# Side-chain swaps in a minibinder against very short patch repair endonuclease

The target is very short patch repair endonuclease, a bacterial enzyme that nicks DNA at T:G mismatches. The site addressed here combines aromatic side chains with loops that offer exposed backbone and several positive charges.

Target sequence: MKTDVHSPETRSYNMSQIKGKNTKPELMVRKFLFSQGFRYRLHVKYLPGRPDIVLPKYKTVIFVHGCFWHGHEGCKYFVVPKTRTEWWLNKITDTQRRDDETLFNIKSLGYKVITVWTCELRGKKNERFIALKETIINK

Starting binder, a helical protein of 81 residues: QSEEELEKEIESYIELFKIAMSILRDDGLDEERDEFKSDMNELKEKPKDISAEEFLKELAEIFSNYEDFQDIAEFINEYSQ

Predicted structure:
Amino acid sequence: MKTDVHSPETRSYNMSQIKGKNTKPELMVRKFLFSQGFRYRLHVKYLPGRPDIVLPKYKTVIFVHGCFWHGHEGCKYFVVPKTRTEWWLNKITDTQRRDDETLFNIKSLGYKVITVWTCELRGKKNERFIALKETIINK
Amino acid sequence: QSEEELEKEIESYIELFKIAMSILRDDGLDEERDEFKSDMNELKEKPKDISAEEFLKELAEIFSNYEDFQDIAEFINEYSQ
């Protein structure tokens, strides 16, 4: 009879490494791009909103958005708690407003913007990746 | 932050956990759901004098171990500090 493989100390360390960067969904997108021969830059600070991924050759930025944090409308992963609902909605709508401003500003600089929602990387991720590649390459 | 506000905050995160459990069940991800539930049960079984701050950190860790819920973990860490 063996004990649990997960310890509180191990779980706490994992928490300290999560700062909204290099999330598992972002890694999935990056691995796909690398496998297709794309060259990209990460977390570019000189662009509005510090896009997760930038492909300079195609003048394209990619955001990988969590469905809860960014309020993915119509998504089953975007469900607002009934407890403190107004507080949750205020935080999420502030994020959505910043996302809209970032989108406008990046497009004003001549970039193509692609948003990948984390729910799209579940179930039908191959279809999403095919569409992603097509959008990057095509105008 | 008052004790009442903190209790409501914790209740809302527990509600998010129950919603996440429903999603995993509806998607047929029974192994992930059982693992997620087991992690939460271990947290609830801890001694009663765990601080709310420590509880929220462990709750965020539980969410962070599941691909679809990592943004919830980030939310808890950002707005619970």
């Amino acid at each position: 009879m063996k004990t649990d493989v997960h310890s509180p100390e191990t779980r706490s360390y994992n928490m300290s490494q999560i700062k909204g960067k290099n999330t598992k969904p972002e890694l999935m997108v990056r691995k796909f791009l690398f496998s297709q021969g794309f060259r990209y830059r990460l977390h570019v600070k000189y662009l509005p909103g510090r896009p997760d991924i930038v492909l300079p050759k195609y003048k394209t930025v990619i955001f990988v958005h969590g469905c809860f944090w960014h309020g993915h409308e119509g998504c089953k992963y975007f469900v607002v708690p009934k407890t403190r609902t107004e507080w949750w909605l205020n935080k999420i709508t502030d994020t959505q407003r910043r996302d809209d401003e970032t989108l406008f500003n990046i497009k004003s600089l001549g970039y193509k913007v692609i948003t990948v929602w984390t729910c799209e990387l579940r179930g039908k991720k191959n279809e999403r990746f095919i569409a992603l590649k097509e959008t990057i390459i095509n105008k | 932050q008052s004790e009442e506000e903190l209790e409501k905050e914790i209740e809302s995160y527990i509600e998010l956990f129950k919603i996440a459990m429903s999603i995993l069940r509806d998607d047929g991800l029974d192994e992930e759901r059982d693992e997620f539930k087991s992690d939460m049960n271990e947290l609830k079984e801890k001694p009663k004098d765990i601080s709310a701050e420590e509880f929220l950190k462990e709750l965020a860790e539980i969410f962070s171990n599941y691909e679809d819920f990592q943004d919830i973990a980030e939310f808890i860490n950002e707005y619970s500090q």

All structures and effects on binding described here come from computation, and none is measured.

Initially, the binder's helix 1 follows the target loop from K76 to R84 and reaches target W88. Helix 4 lies against target F68, W69 and W87, and the loop preceding it approaches target K24 and R122. Each mutant is made from the running best and compared with it.

## E11K and A20Q

In helix 1, binder E11 rests against target T83, while A20 has no lasting contact. Together, the swaps are predicted to be very helpful, and this mutant becomes the running best.

K11 still meets T83, and Q20 grazes target Y77. The binder shifts, bringing its D27 against target K76 and its D68 into a hydrogen bond with target T118. The gain may come from this resettling, but neither swap can be credited alone.

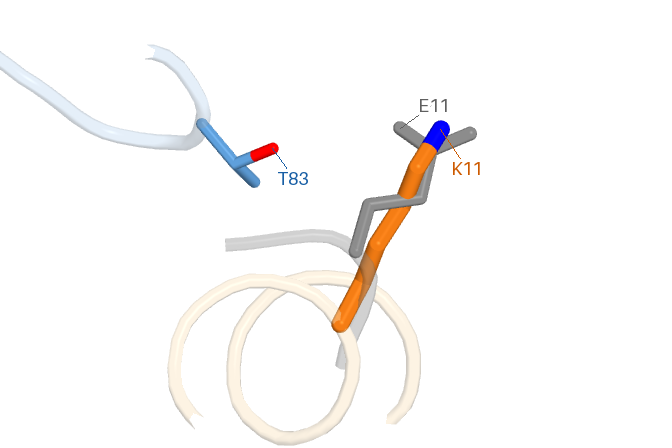
E11K beside target T83, with the old side chain in gray, the new one in orange and the target in blue. These views use one predicted model apiece and draw its polar contacts as dashes; the description keeps to bonds found in a majority of the models.

## N77I

Binder N77, in helix 4, has no regular partner on the target. Isoleucine here is predicted to be harmless, with no real gain, so the running best stands.

I77 reaches target M15, but the binder moves and its S12 leaves target W88. The contacts gained and lost may simply cancel.

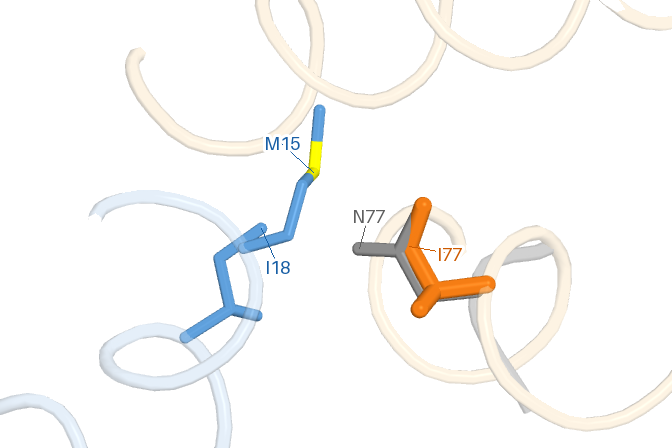
N77I with target M15 and I18, the old binder overlaid on the new pose.

## Q20R

Binder Q20, which brushes target Y77, becomes arginine. The swap is predicted to be very harmful, and glutamine stays.

R20 forms a hydrogen bond to the backbone of target V79, but the binder sits in a different orientation. A long cationic side chain may fit poorly beside this already basic loop.

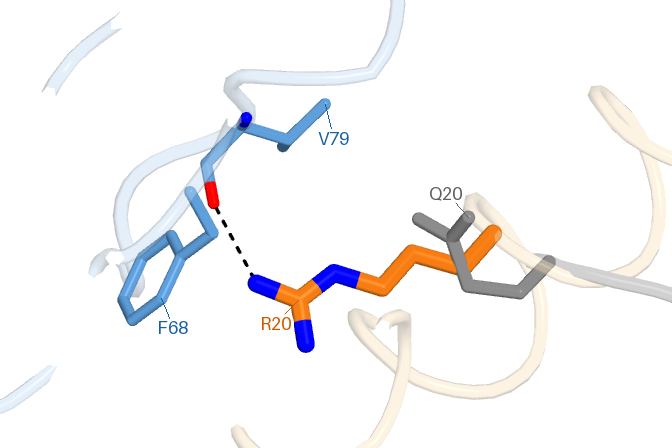
Q20R with target F68 and V79, the old binder overlaid on the new pose.

## R25K

R25 belongs to the binder's helix 1 and makes no persistent target contact. Replacing it with lysine is predicted to be harmless, leaving the running best as it is.

K25 also finds no partner, although binder K11 loses touch with target T83. Keeping the same charge outside the interface probably changes little.

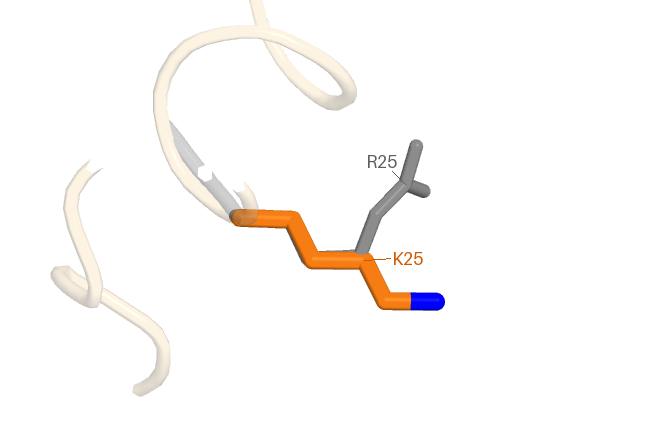
R25K, the old binder overlaid on the new pose, with no target residue near enough to draw.

## E15R

Binder E15 lies against target P81 and K82, and hydrogen-bonds to the backbone of K82 and T83 and to the T83 side chain. Arginine in its place is predicted to be severely harmful and is not kept.

The mutant cannot be placed reliably on the target. A carboxylate accepts hydrogen bonds from backbone amides and hydroxyls, whereas arginine is a donor, so the swap probably removes an anchor for helix 1.

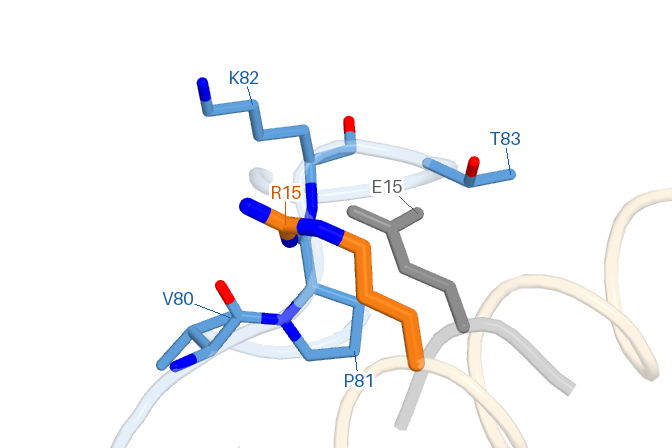
E15R overlaid on the earlier design's pose, with target V80, P81, K82 and T83.

## F75M

In helix 4, binder F75 sits among target W69, W87 and K91. The swap to methionine is predicted to be helpful and is carried forward.

M75 retains the contacts with W87 and K91, and binder L24 gains one with target R122. Methionine is hydrophobic but more flexible than phenylalanine, so it may adapt more easily to these bulky neighbors.

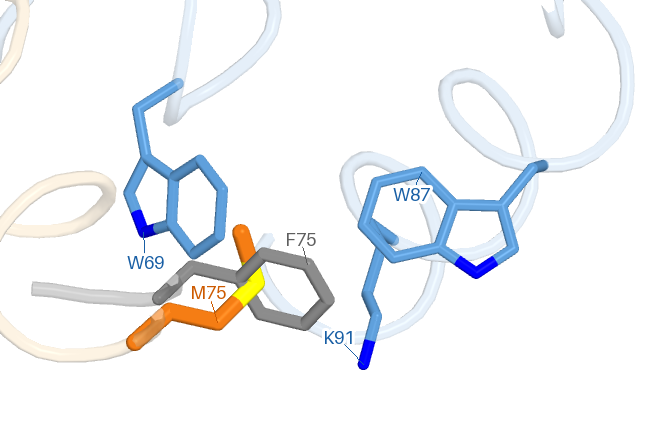
F75M among target W69, W87 and K91.

## N65K and D68L

Binder N65, in helix 3, skims target M15 and K24. Binder D68, in the following loop, touches target G66, hydrogen-bonds to T118 and the C67 backbone, and forms a salt bridge with R122. This mutant is predicted to be harmful, and neither swap is retained.

K65 has no stable contact, while L68 leans on target Y77 and R122. The binder shifts, and its E67 takes up a salt bridge with R122. Lost hydrogen bonds may contribute to the cost, as may a new lysine near target K24.

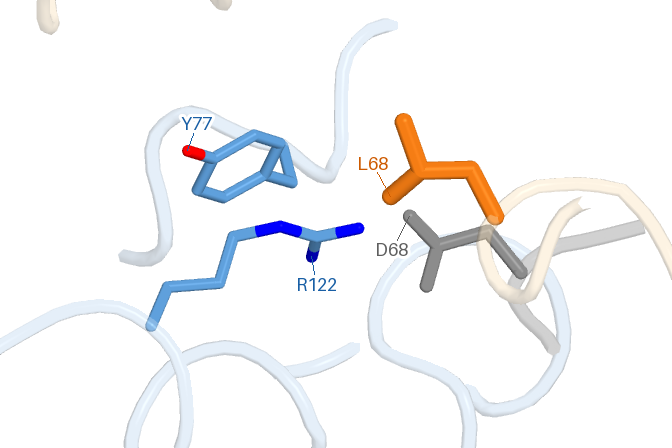
D68L with target Y77 and R122, the old binder overlaid on the new pose.

## K8E and D68L

The same leucine swap, removing binder D68's bonds to target C67, T118 and R122, now accompanies a charge reversal at binder K8, which touches target R84. The combination is predicted to be harmless but no better, so it is set aside.

L68 again meets Y77 and R122, and binder E67 again bridges to R122. E8 only brushes target T83 and R84. An acid near R84 may offset a cost of D68L, or N65K may have been the previous mutant's main liability.

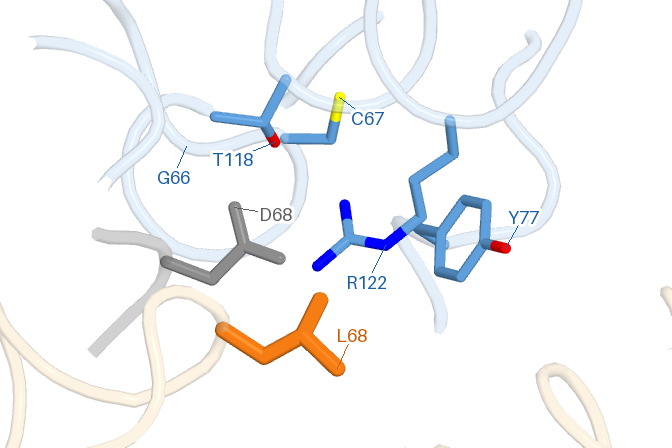
D68L with target G66, C67, Y77, T118 and R122.

## K8E and E67D

Binder K8 lies against target R84, and binder E67 touches target P25 while sitting close to target E26. Swapping both is predicted to be helpful, making this mutant the running best.

E8 keeps the R84 contact, and D67 meets target P25 and T118. As the binder shifts, its L16 settles against target W88 and its Q20 against Y77. Each swap plausibly eases a repulsion between like charges, one by reversing a charge and the other by shortening a side chain, though their shares are unknown.

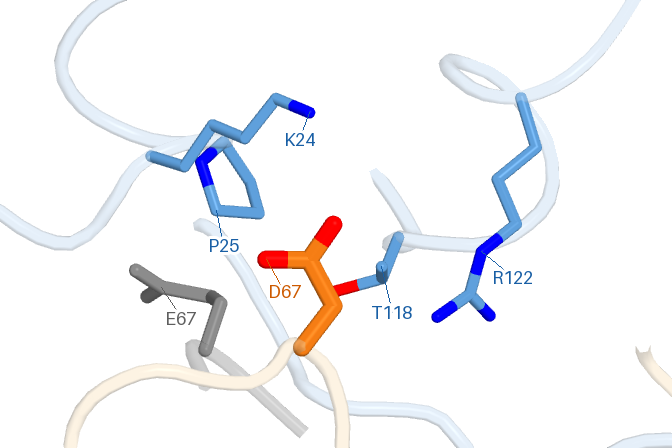
E67D with target K24, P25, T118 and R122, the old binder overlaid on the new pose.

## E15P and D71Q

Binder E15 hydrogen-bonds to target K82 and T83, while binder D71 adjoins target W69. The pair of swaps is predicted to be harmful and is dropped.

Q71 still touches W69, but P15 reaches only target P81, and binder L16 loses P81 and W88. Proline cannot replace glutamate's hydrogen bonds and tends to distort helices, making it the likelier cause, although it is not tested alone.

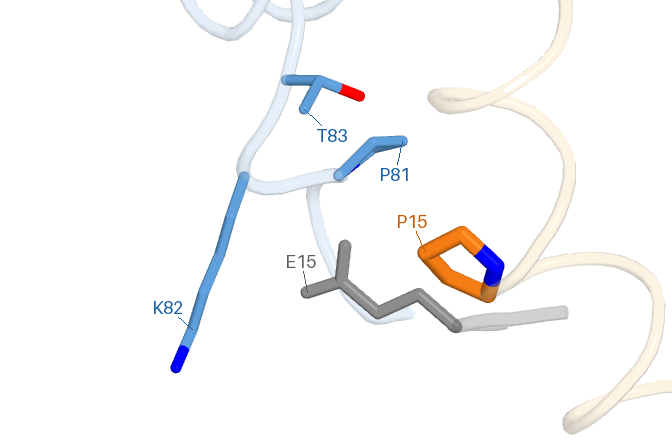
E15P beside target P81, K82 and T83.

## D71E

Here binder D71, next to target W69, is lengthened by a methylene group. The change is predicted to be harmless, and the running best keeps aspartate.

E71 makes the same contact, suggesting that there is room for a longer acid but nothing further for it to gain.

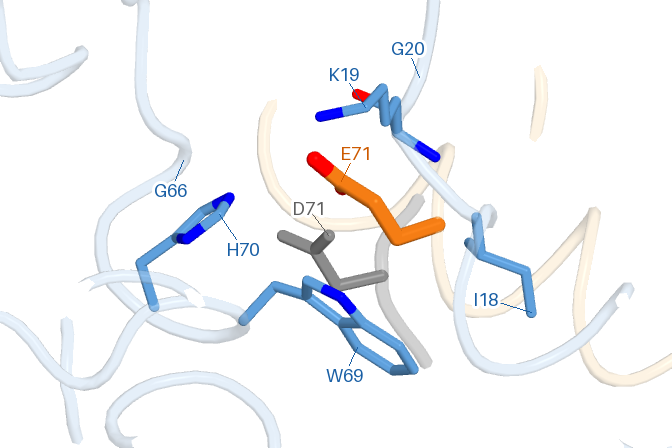
D71E with target I18, K19, G20, G66, W69 and H70.

## E8P and L29M

Binder E8 rests on target R84, and L29, in the loop after helix 1, lightly contacts target Y77 and R122. These swaps are predicted to be harmful together, so both are discarded.

M29 lies against R122, but P8 only grazes R84. Binder S12 gains hydrogen bonds to target T83 while losing its packing with W88, and Q20 leaves target Y77. Proline may disturb the seating of helix 1, though methionine could also contribute.

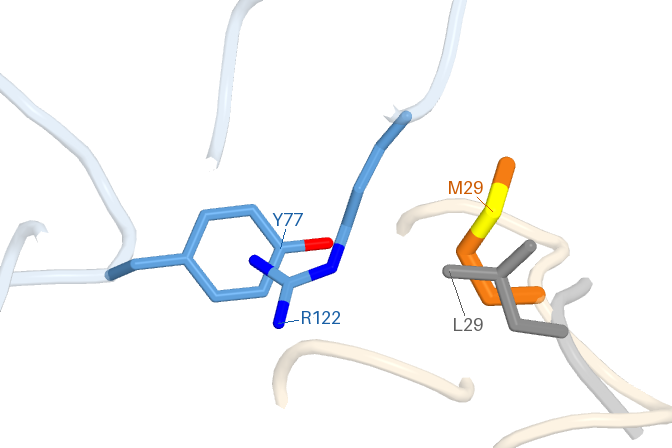
L29M with target Y77 and R122.

## E15Y and E32L

This mutant replaces two binder acids: E15, hydrogen-bonded to target K82 and T83, and E32 in helix 2, salt-bridged to target R122. It is predicted to be very harmful, and the running best is unchanged.

Y15 still lies against target P81 and K82 but makes none of those hydrogen bonds, and L32 has no lasting partner. Packing seems a poor substitute for the lost polar interactions, although the damage cannot be divided between the swaps.

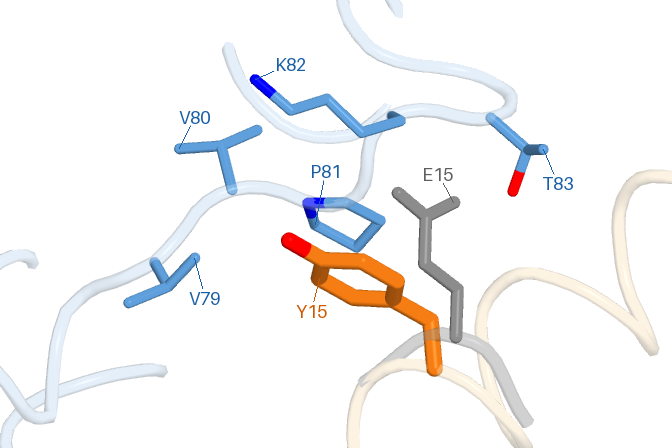
E15Y alongside target V79 through T83.

## D68S

Binder D68 now hydrogen-bonds to the backbone of target C67 and pairs with the charge of R122. Serine is predicted to be harmful here, so aspartate remains.

S68 hydrogen-bonds to R122, but the salt bridge and the C67 bond disappear, and binder L16 leaves target W88. This single swap suggests that the carboxylate supplies something a small neutral side chain cannot.

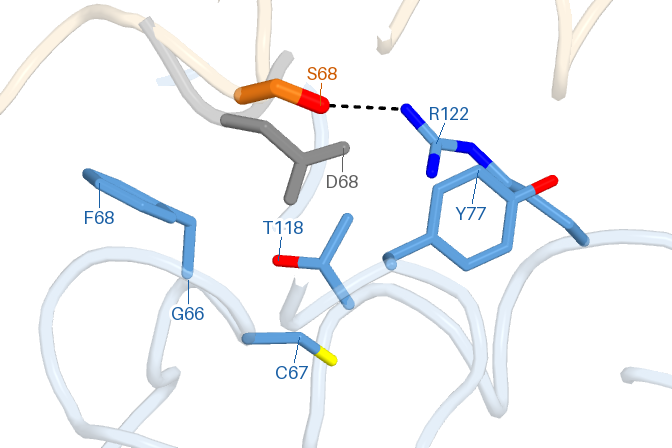
D68S with target G66, C67, F68, Y77, T118 and R122.

## E78W

Binder E78, in helix 4, has no consistent contact with the target. Introducing tryptophan is predicted to be harmful, and the swap is not adopted.

W78 reaches the target's R11, S12 and Y13, while binder M75 loses target K91. Accommodating a large ring at the rim may draw helix 4 away from a more useful contact.

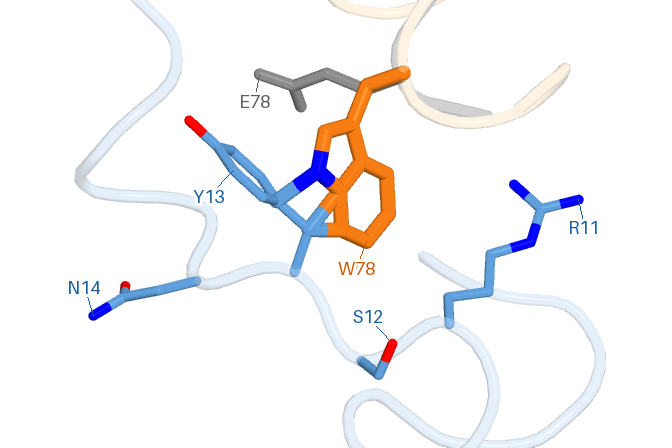
E78W with target R11, S12, Y13 and N14, the old binder overlaid on the new pose.

## E32W and Y79W

Binder E32 forms a salt bridge with target R122, and binder Y79 hydrogen-bonds to target K91. Tryptophan at both positions is predicted to be highly harmful and is rejected.

W32 merely skims target K21 and N22. W79 nestles against target W87, W88 and K91 without the hydrogen bond. The binder shifts, losing packing between its E8 and target R84 and between its D27 and target K76. Lost polar bonds and added bulk are both plausible causes.

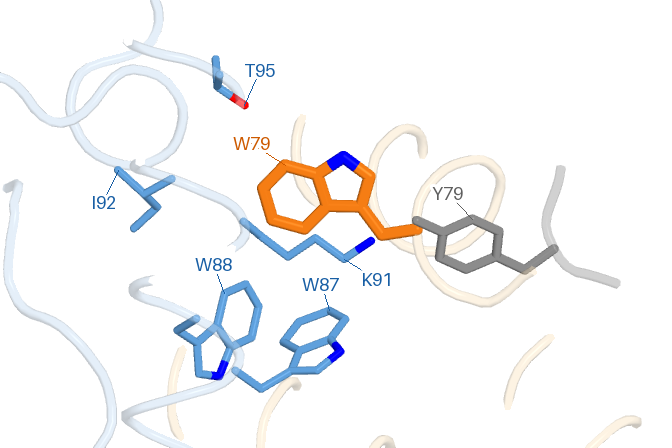
Y79W with target W87, W88, K91, I92 and T95, the old binder overlaid on the new pose.

## The final design: K8E, E11K, A20Q, E67D and F75M

The overall best carries these five swaps and is predicted to bind far better than the starting design.

Final sequence: QSEEELEEEIKSYIELFKIQMSILRDDGLDEERDEFKSDMNELKEKPKDISAEEFLKELAEIFSNYDDFQDIAEMINEYSQ

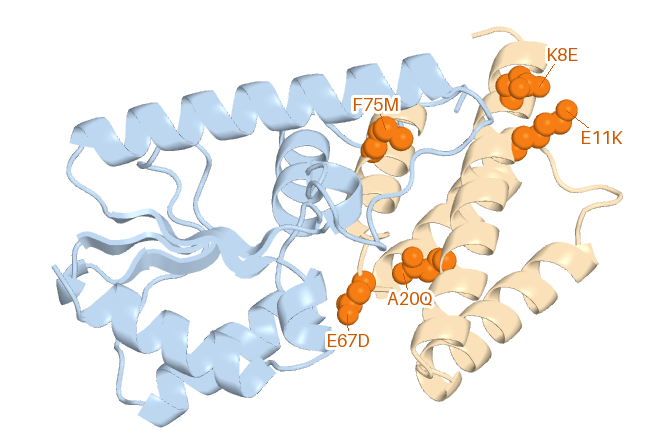
The final complex, with the target in pale blue, the binder in pale orange and the side chains that differ from the start as orange spheres.

## What this target wants from a binder

The predictions favor a hydrophobic center bordered by well-placed acids. Binder L16, I72 and M75 cover the target's aromatic cluster of F68, W69, W87 and W88, with flexible methionine preferred over phenylalanine at position 75. Binder I19 and I23 extend this surface to target V79 and Y77.

Among the binder's acids, E15 appears especially important for holding the target's K82 and T83 backbone, since every mutant replacing it fares worse. D68 and E32 pair with target R122, and D27 with target K76. The predictions also favor binder K11 with Q20, and E8 with D67, although those gains are seen only as pairs.

On the binder, the predictions argue against arginine at 15 or 20, serine at 68 and tryptophan at 78. Less directly, paired swaps warn against proline in helix 1, loss of the acid at 32 and tryptophan at 79. At this site, a new contact is not expected to help if it displaces the interactions that already seat the binder.